# A nanobody against the strand surface of an L7/L12 domain protein

An arginine on a β-strand of the target lies at the center of this site, where two loops of the starting nanobody meet it. Around it are a second arginine, another strand and loops bearing aspartates. The target is a ribosomal protein L7/L12 C-terminal domain-containing protein, and the sequence shown may be one domain of it. All structures and effects described here are computed predictions, and real binding may differ.

Target sequence: MSESAPSSPCPECGQPQTVTEQGLSLIARCGGCGWMVATTNPHHPIMDRTPYTLRVRAGDLPTASAVARLAVALGIGVKRARDLIAQDLPVAENVLALEAIRLHGVLAGAGLQVGITPPLRWPLERRD

Starting nanobody (VHH): EVQLVESGGGLVQAGGSLRLSCVASGITVSRYYVAWYRQPPGNERDWVATIYGDTGELADSVKGRFTVSRDNAKNTLYLQMNSLEPEDTATYYCWDQTNNIWGQGTLVTVSS

The predicted pose of the binder on its target:
Amino acid sequence: MSESAPSSPCPECGQPQTVTEQGLSLIARCGGCGWMVATTNPHHPIMDRTPYTLRVRAGDLPTASAVARLAVALGIGVKRARDLIAQDLPVAENVLALEAIRLHGVLAGAGLQVGITPPLRWPLERRD
Amino acid sequence: EVQLVESGGGLVQAGGSLRLSCVASGITVSRYYVAWYRQPPGNERDWVATIYGDTGELADSVKGRFTVSRDNAKNTLYLQMNSLEPEDTATYYCWDQTNNIWGQGTLVTVSS
Repeated sequence: MSESAPSSPCPECGQPQTVTEQGLSLIARCGGCGWMVATTNPHHPIMDRTPYTLRVRAGDLPTASAVARLAVALGIGVKRARDLIAQDLPVAENVLALEAIRLHGVLAGAGLQVGITPPLRWPLERRD
Repeated sequence: EVQLVESGGGLVQAGGSLRLSCVASGITVSRYYVAWYRQPPGNERDWVATIYGDTGELADSVKGRFTVSRDNAKNTLYLQMNSLEPEDTATYYCWDQTNNIWGQGTLVTVSS
């Protein structure tokens, strides 16, 4: 669970509330009287309507390996995957934030370097 | 070890030009995504430009005034900044997203 926000008084009983993030919702809950409210989480990526474009590069992989991994990851032919990498062409265009996050995970998990434009505003899994 | 070293910053009058350089070591810039960012005083870092294929993608705020280029033989990125405005005042950085490596930054100050 996310860290609780500073409490405000419960509108029913005046006791402190806790606020937590639960997926698409922010939930304020009173421990005293059981009052609660849920509201839309404005920080959730589903609210981001920016159209994103994704591209890949080989990084330290041999080019043939990067091509094969891309072909498998996207279910596309080897010739298409080779062209996408060689010419740095979009592997996906006009995708919303949730899809961009998903595709980044798939492509980075295959060992590819992923470029997203404009830069994605949402955290991606870090490689340490 | 991956290192990014920015240079070329300085004080310039509004309307002037500067070219920034980012020299990379430990990675080959043509096989990774290295981007230009800037941090205006008291603000968050903002994306400026990235090279995709043989062209640059630029933030809307700098389109038409900035261009980005790459010299693969020198493993160096460049940011050409023209028609500079006081709002362009910032520390400019290179960023390697894969390794989460930032350069030290180079300060650009644009006076009115």

Residues are numbered sequentially along each chain, without an antibody numbering scheme. The central arginine is target R57, and the second is R55. In the starting model, binder residues 31 to 33 in CDR1 reach from the target's G59 loop onto its strands. Binder residues 51 to 53 in CDR2 meet both arginines along with target D88 and T117, while T98 in CDR3 hydrogen bonds to target Q113. Each variant is made from, and compared with, the current lead, which is initially the starting design.

## CDR1 and CDR2 across the strands and the G59 loop

Y33K in CDR1 gives a large predicted loss. The original tyrosine lies across target R55, V56 and R57 on one strand and Q113, V114 and G115 on the other, and it hydrogen bonds to D88 and the V56 backbone. With lysine, the nanobody cannot be placed reliably. A flexible, positive chain is probably a poor substitute for a flat ring on a surface that already carries two arginines.

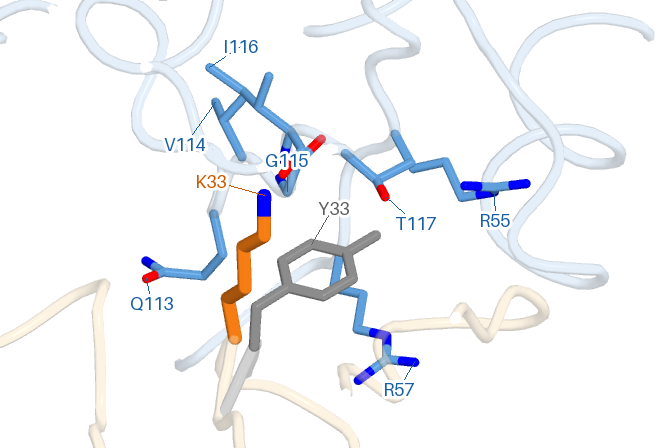
Y33K is laid onto the earlier pose near target R55, R57 and Q113 to T117, with the old side chain in gray, the new one in orange and target residues in blue. Here and below, any dashes link polar atoms that lie close in one sampled model; the text goes by what most predictions agree on, which may be fewer bonds.

The variant combining R31F in CDR1 with G53N in CDR2 ranks far worse. In the lead, binder R31 hydrogen bonds to the backbone of target G59 and L61, and the backbone of binder G53 bonds to target D88. Phenylalanine has no side-chain donors, and asparagine adds bulk where there was none. The modelled complex becomes uncertain, and the loss cannot be assigned to either replacement from this pair.

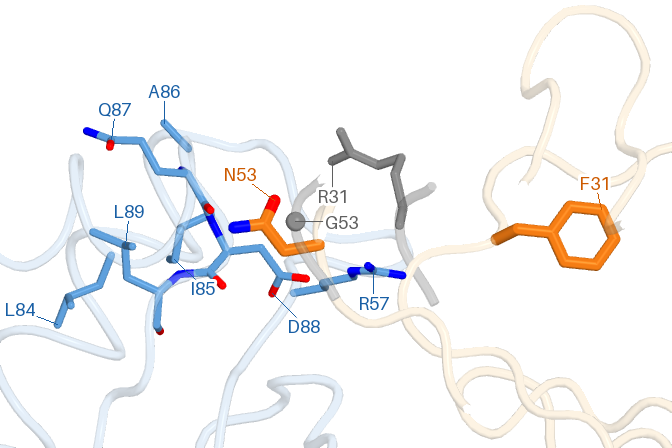
R31F and G53N are laid onto the earlier pose, with target R57 and L84 to L89 drawn.

With Y52R in CDR2, predicted affinity decreases sharply. The tyrosine rests against target R55, G115 and T117 and hydrogen bonds to the I116 backbone, whereas the arginine variant has no dependable pose. Repulsion is a plausible cause, since the replacement introduces a long, positive side chain next to target R55.

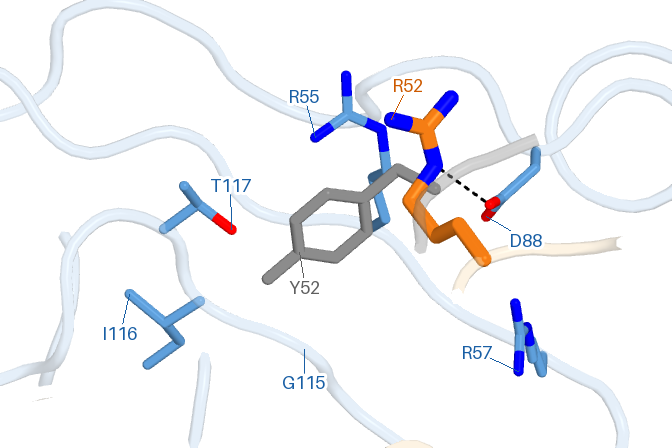
Y52R is shown with target R55, R57, D88 and G115 to T117.

R31W in CDR1 produces a large predicted loss. Arginine offers several hydrogen-bond donors on a flexible arm, which suits the exposed backbone at target G59 and L61. Tryptophan has one donor on a bulky, rigid ring and probably cannot reproduce that fit, although its placement is too uncertain to show new contacts.

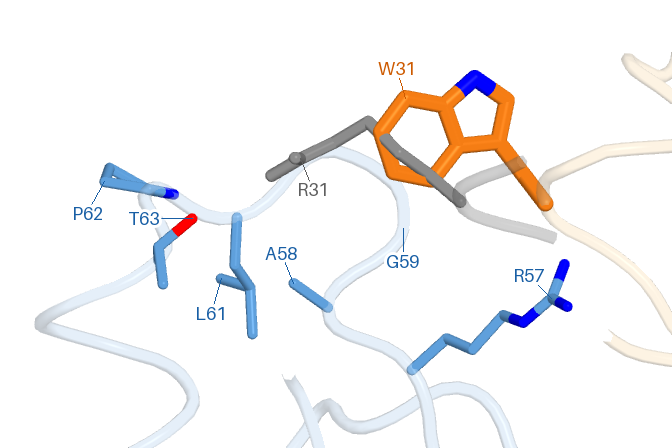
R31W is shown beside target R57 to G59 and L61 to T63.

Together, the CDR1 replacements Y32L and Y33L rank far worse. In the lead, binder Y32 lies against target G59, D60 and Q113 and hydrogen bonds to D60, while binder Y33 covers the strands. The leucines remain hydrophobic but have neither flat faces nor hydroxyls, and no clear binding mode emerges. Either replacement, or both, could be responsible.

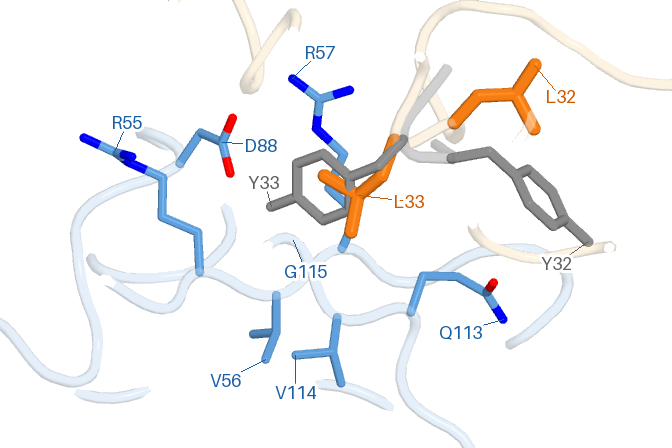
Y32L and Y33L are laid onto the earlier pose near target R55 to R57, D88 and Q113 to G115.

Predicted affinity decreases greatly with Y33S. Serine keeps a hydroxyl but is much too short to span the target strands as tyrosine does, and the model no longer settles on a pose. Taken with Y33K, this suggests that position 33 needs the broad surface of a ring. The starting design remains the current lead.

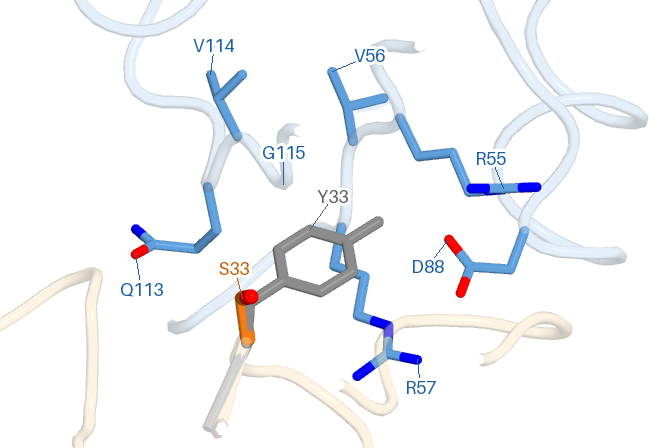
Y33S is laid onto the earlier pose among target R55 to R57, D88 and Q113 to G115.

## Around target R57 and R55

I51Y in CDR2 gives a predicted gain and becomes the current lead. Position 51 hydrogen bonds to target R57 through its backbone both before and after, and the new ring makes no contact of its own with the target. Elsewhere, binder Y32 loses its packing against target D60, and binder Y52 loses its bond to the target I116 backbone. These contacts do not explain the gain, which may reflect an indirect effect on the shape of CDR2.

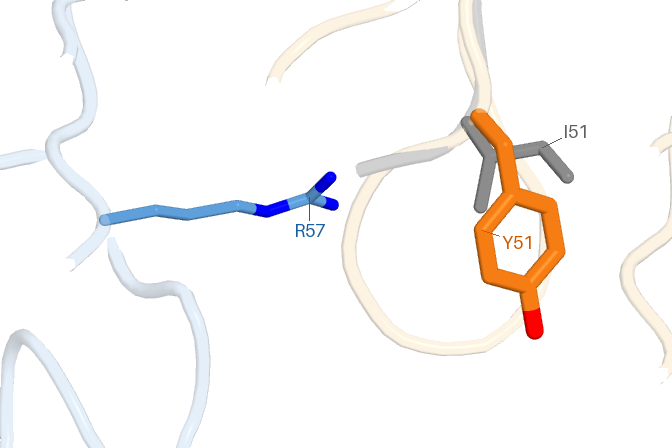
I51Y is shown with target R57.

On this lead, Y32N in CDR1 ranks far worse. The tyrosine touches target G59 and Q113 and hydrogen bonds to D60, while its backbone bonds to target R57. The shorter asparagine presumably cannot reach the same side-chain partners, and in this background the complex is not predicted with confidence.

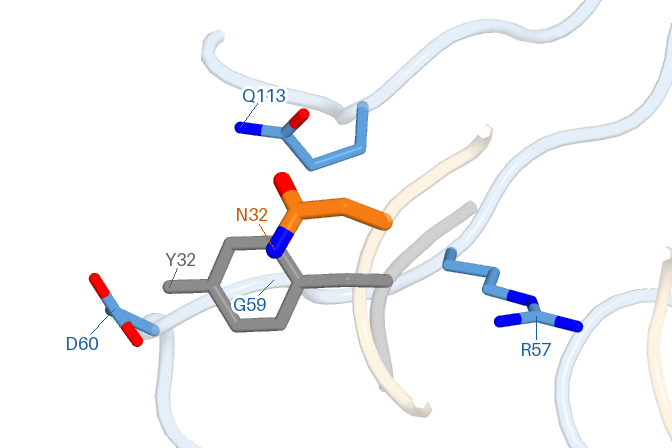
Y32N is shown with target R57, G59, D60 and Q113.

Predicted affinity increases when Y33F in CDR1 is paired with Y52H in CDR2, and both replacements join Y51 in the current lead. Binder F33 gives up the hydrogen bonds to target V56 and D88 but covers the same stretch of both strands, so the hydroxyl appears dispensable here. Binder Y52 had contacted target R55 and T117, with a hydrogen bond to the latter. H52 instead rests on R55 and bonds to it, while binder T50 comes into contact with target T117. The gain belongs to the pair, since neither replacement is tested alone.

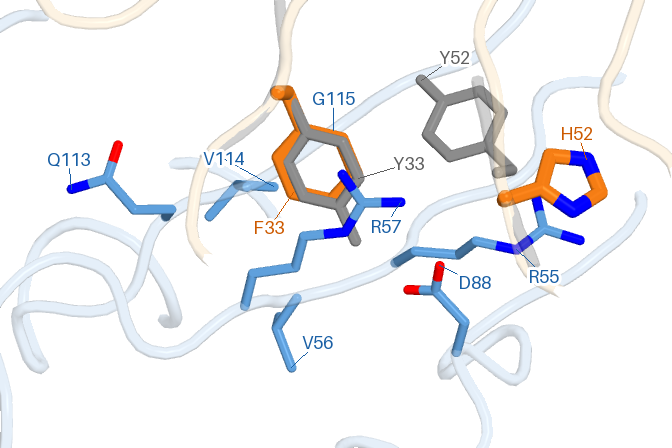
Y33F and Y52H are shown with target R55 to R57, D88 and Q113 to G115.

## The CDR1 edge of the interface

Y32N, now made in the lead carrying F33 and H52, leaves the ranking about unchanged and is not kept. Binder N32 retains the backbone bond to target R57 but loses the tyrosine's contacts with G59, D60 and Q113. A new backbone bond from binder V29 to target R57 may compensate. The contrast with the earlier Y32N variant indicates that the cost of a replacement can depend on the rest of the interface.

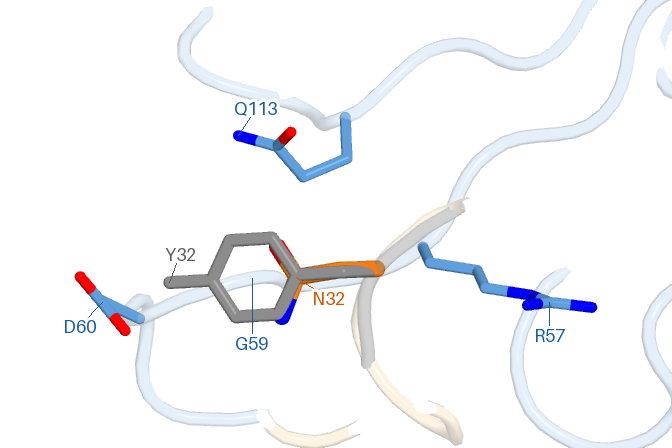
Y32N is shown near target R57, G59, D60 and Q113.

A large predicted loss follows from R31F alone. In the current lead, binder R31 hydrogen bonds to target T63 as well as to the G59 and L61 backbone, and with phenylalanine the pose becomes unreliable. This agrees with R31W and suggests that the loop favors arginine's flexible donors over an aromatic surface. R31F could therefore account for the earlier loss with G53N, though the effect of G53N itself stays unknown.

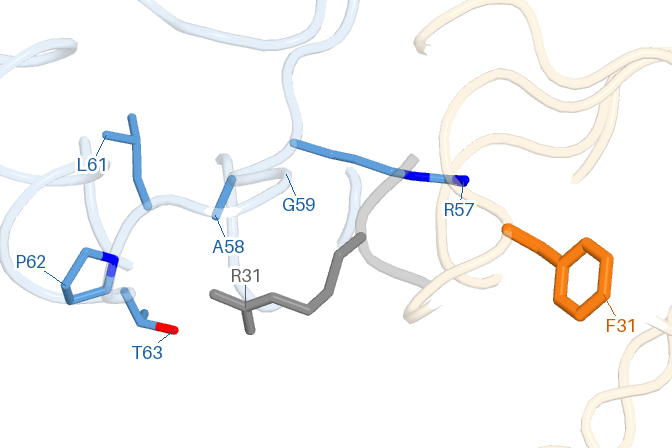
R31F is laid onto the earlier pose beside target R57 to G59 and L61 to T63.

V29I in CDR1 is essentially neutral in the prediction, and the lead keeps valine. Both residues only graze target R57, so the added methyl group probably has little to act on at the interface.

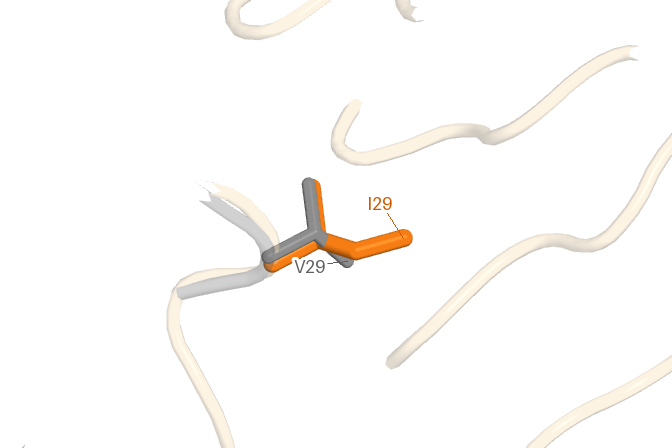
V29I is shown with no target residue close enough to be drawn.

## CDR2 beside target R55

H52N ranks better and is carried into the current lead. Asparagine stays against target R55 but lacks the hydrogen bond that histidine made to it, so the contacts alone do not account for the gain. A compact, neutral polar side chain may simply sit more easily beside this arginine. That reading also fits the large loss with Y52R and the acceptance of histidine in place of tyrosine.

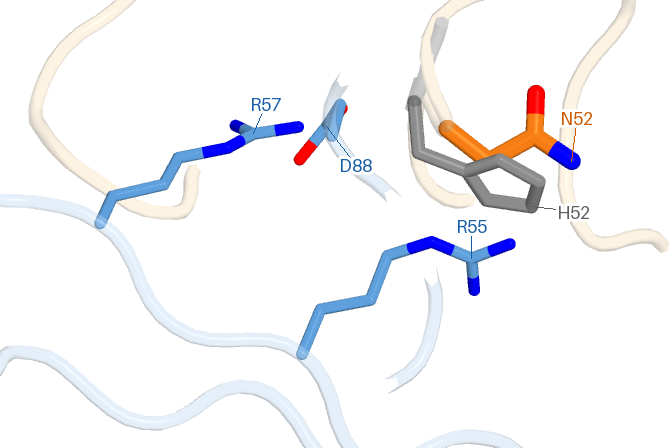
H52N is shown with target R55, R57 and D88.

## The flanks of CDR1 and CDR2

S30I in CDR1 causes a steep decrease in predicted affinity. The serine has only marginal contact with target R57, yet the isoleucine variant cannot be positioned with confidence. Lost contacts do not explain this. A larger, β-branched side chain might distort the loop that presents binder residues 31 to 33.

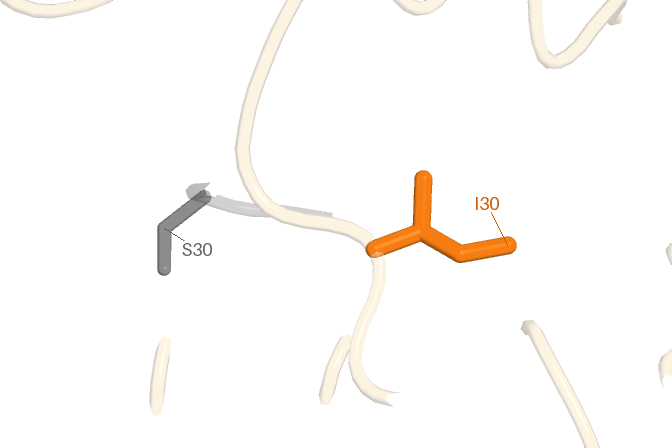
S30I is laid onto the earlier pose, with no target residue near enough to be drawn.

S30T with Y32R, both in CDR1, ranks far worse. Binder T30, like serine, hardly reaches target R57. Binder R32 keeps the backbone bond to R57, forms a salt bridge with target D60 and hydrogen bonds to Q113, but it loses the tyrosine's contact with G59 and its bond to the D60 backbone. A new salt bridge thus does not ensure a predicted gain. Threonine is β-branched like isoleucine and may contribute to the loss, but the two replacements cannot be separated.

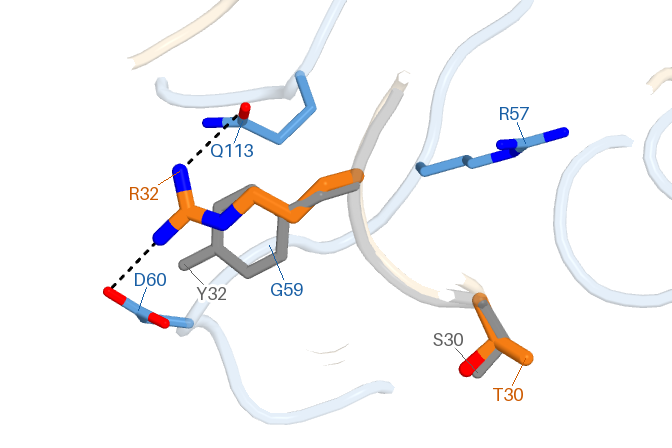
S30T and Y32R are shown with target R57, G59, D60 and Q113.

G53L in CDR2 gives a predicted loss, and glycine is retained. Leucine preserves the backbone bond to target D88 and adds contact with Q87 and D88, so the contacts offer no direct explanation. A hydrophobic side chain may be poorly matched to these polar residues, or the loop may need the backbone freedom of glycine.

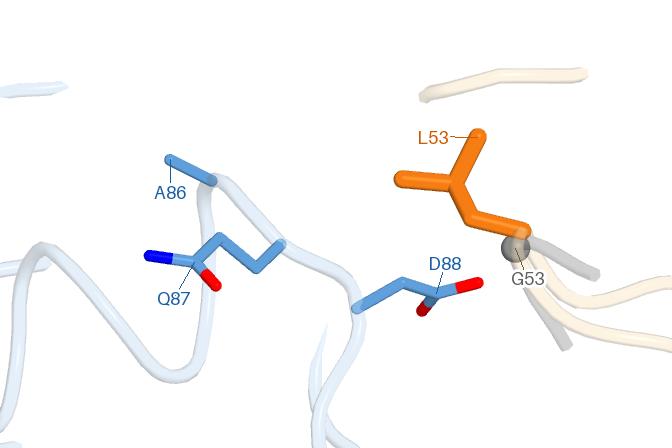
G53L is shown with target A86, Q87 and D88.

## The interface as a whole

The best design carries Y33F, I51Y and Y52N, the last reached by way of histidine. It ranks far better than the starting nanobody, and its interface is predicted with confidence.

Final nanobody: EVQLVESGGGLVQAGGSLRLSCVASGITVSRYFVAWYRQPPGNERDWVATYNGDTGELADSVKGRFTVSRDNAKNTLYLQMNSLEPEDTATYYCWDQTNNIWGQGTLVTVSS

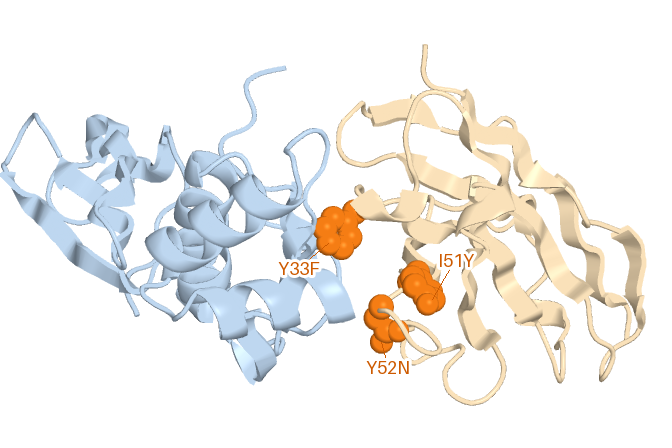
The whole final complex is shown with the target in pale blue, the binder in pale orange and the side chains that differ from the start as orange spheres.

The predictions favor a binder anchored by an aromatic ring at position 33, lying across target R55 to R57 and Q113 to G115, and by arginine at position 31, bonding to the G59 loop and T63. Phenylalanine is sufficient at 33. Tyrosine is the safest choice at 32, as asparagine is tolerated in only one of the two backgrounds tested.

In CDR2, the favored residues are tyrosine at 51, a compact neutral side chain such as asparagine at 52, and glycine at 53. Positions 51 and 53 engage target R57 and D88 through their backbones. The final model also has supporting contacts that no variant tests: binder E57 forms a salt bridge with target R55, binder W47 and T50 rest against target T117, and binder Q97 and T98 bond to the target's V114 backbone and Q113, respectively.

The predictions disfavor positive side chains at binder positions 33 and 52 next to the target's arginines, removal of the ring at 33, and aromatic residues at 31. They also favor keeping positions 30 and 53 small, since larger hydrophobic side chains rank worse there even when, as at 53, they add contact with the target.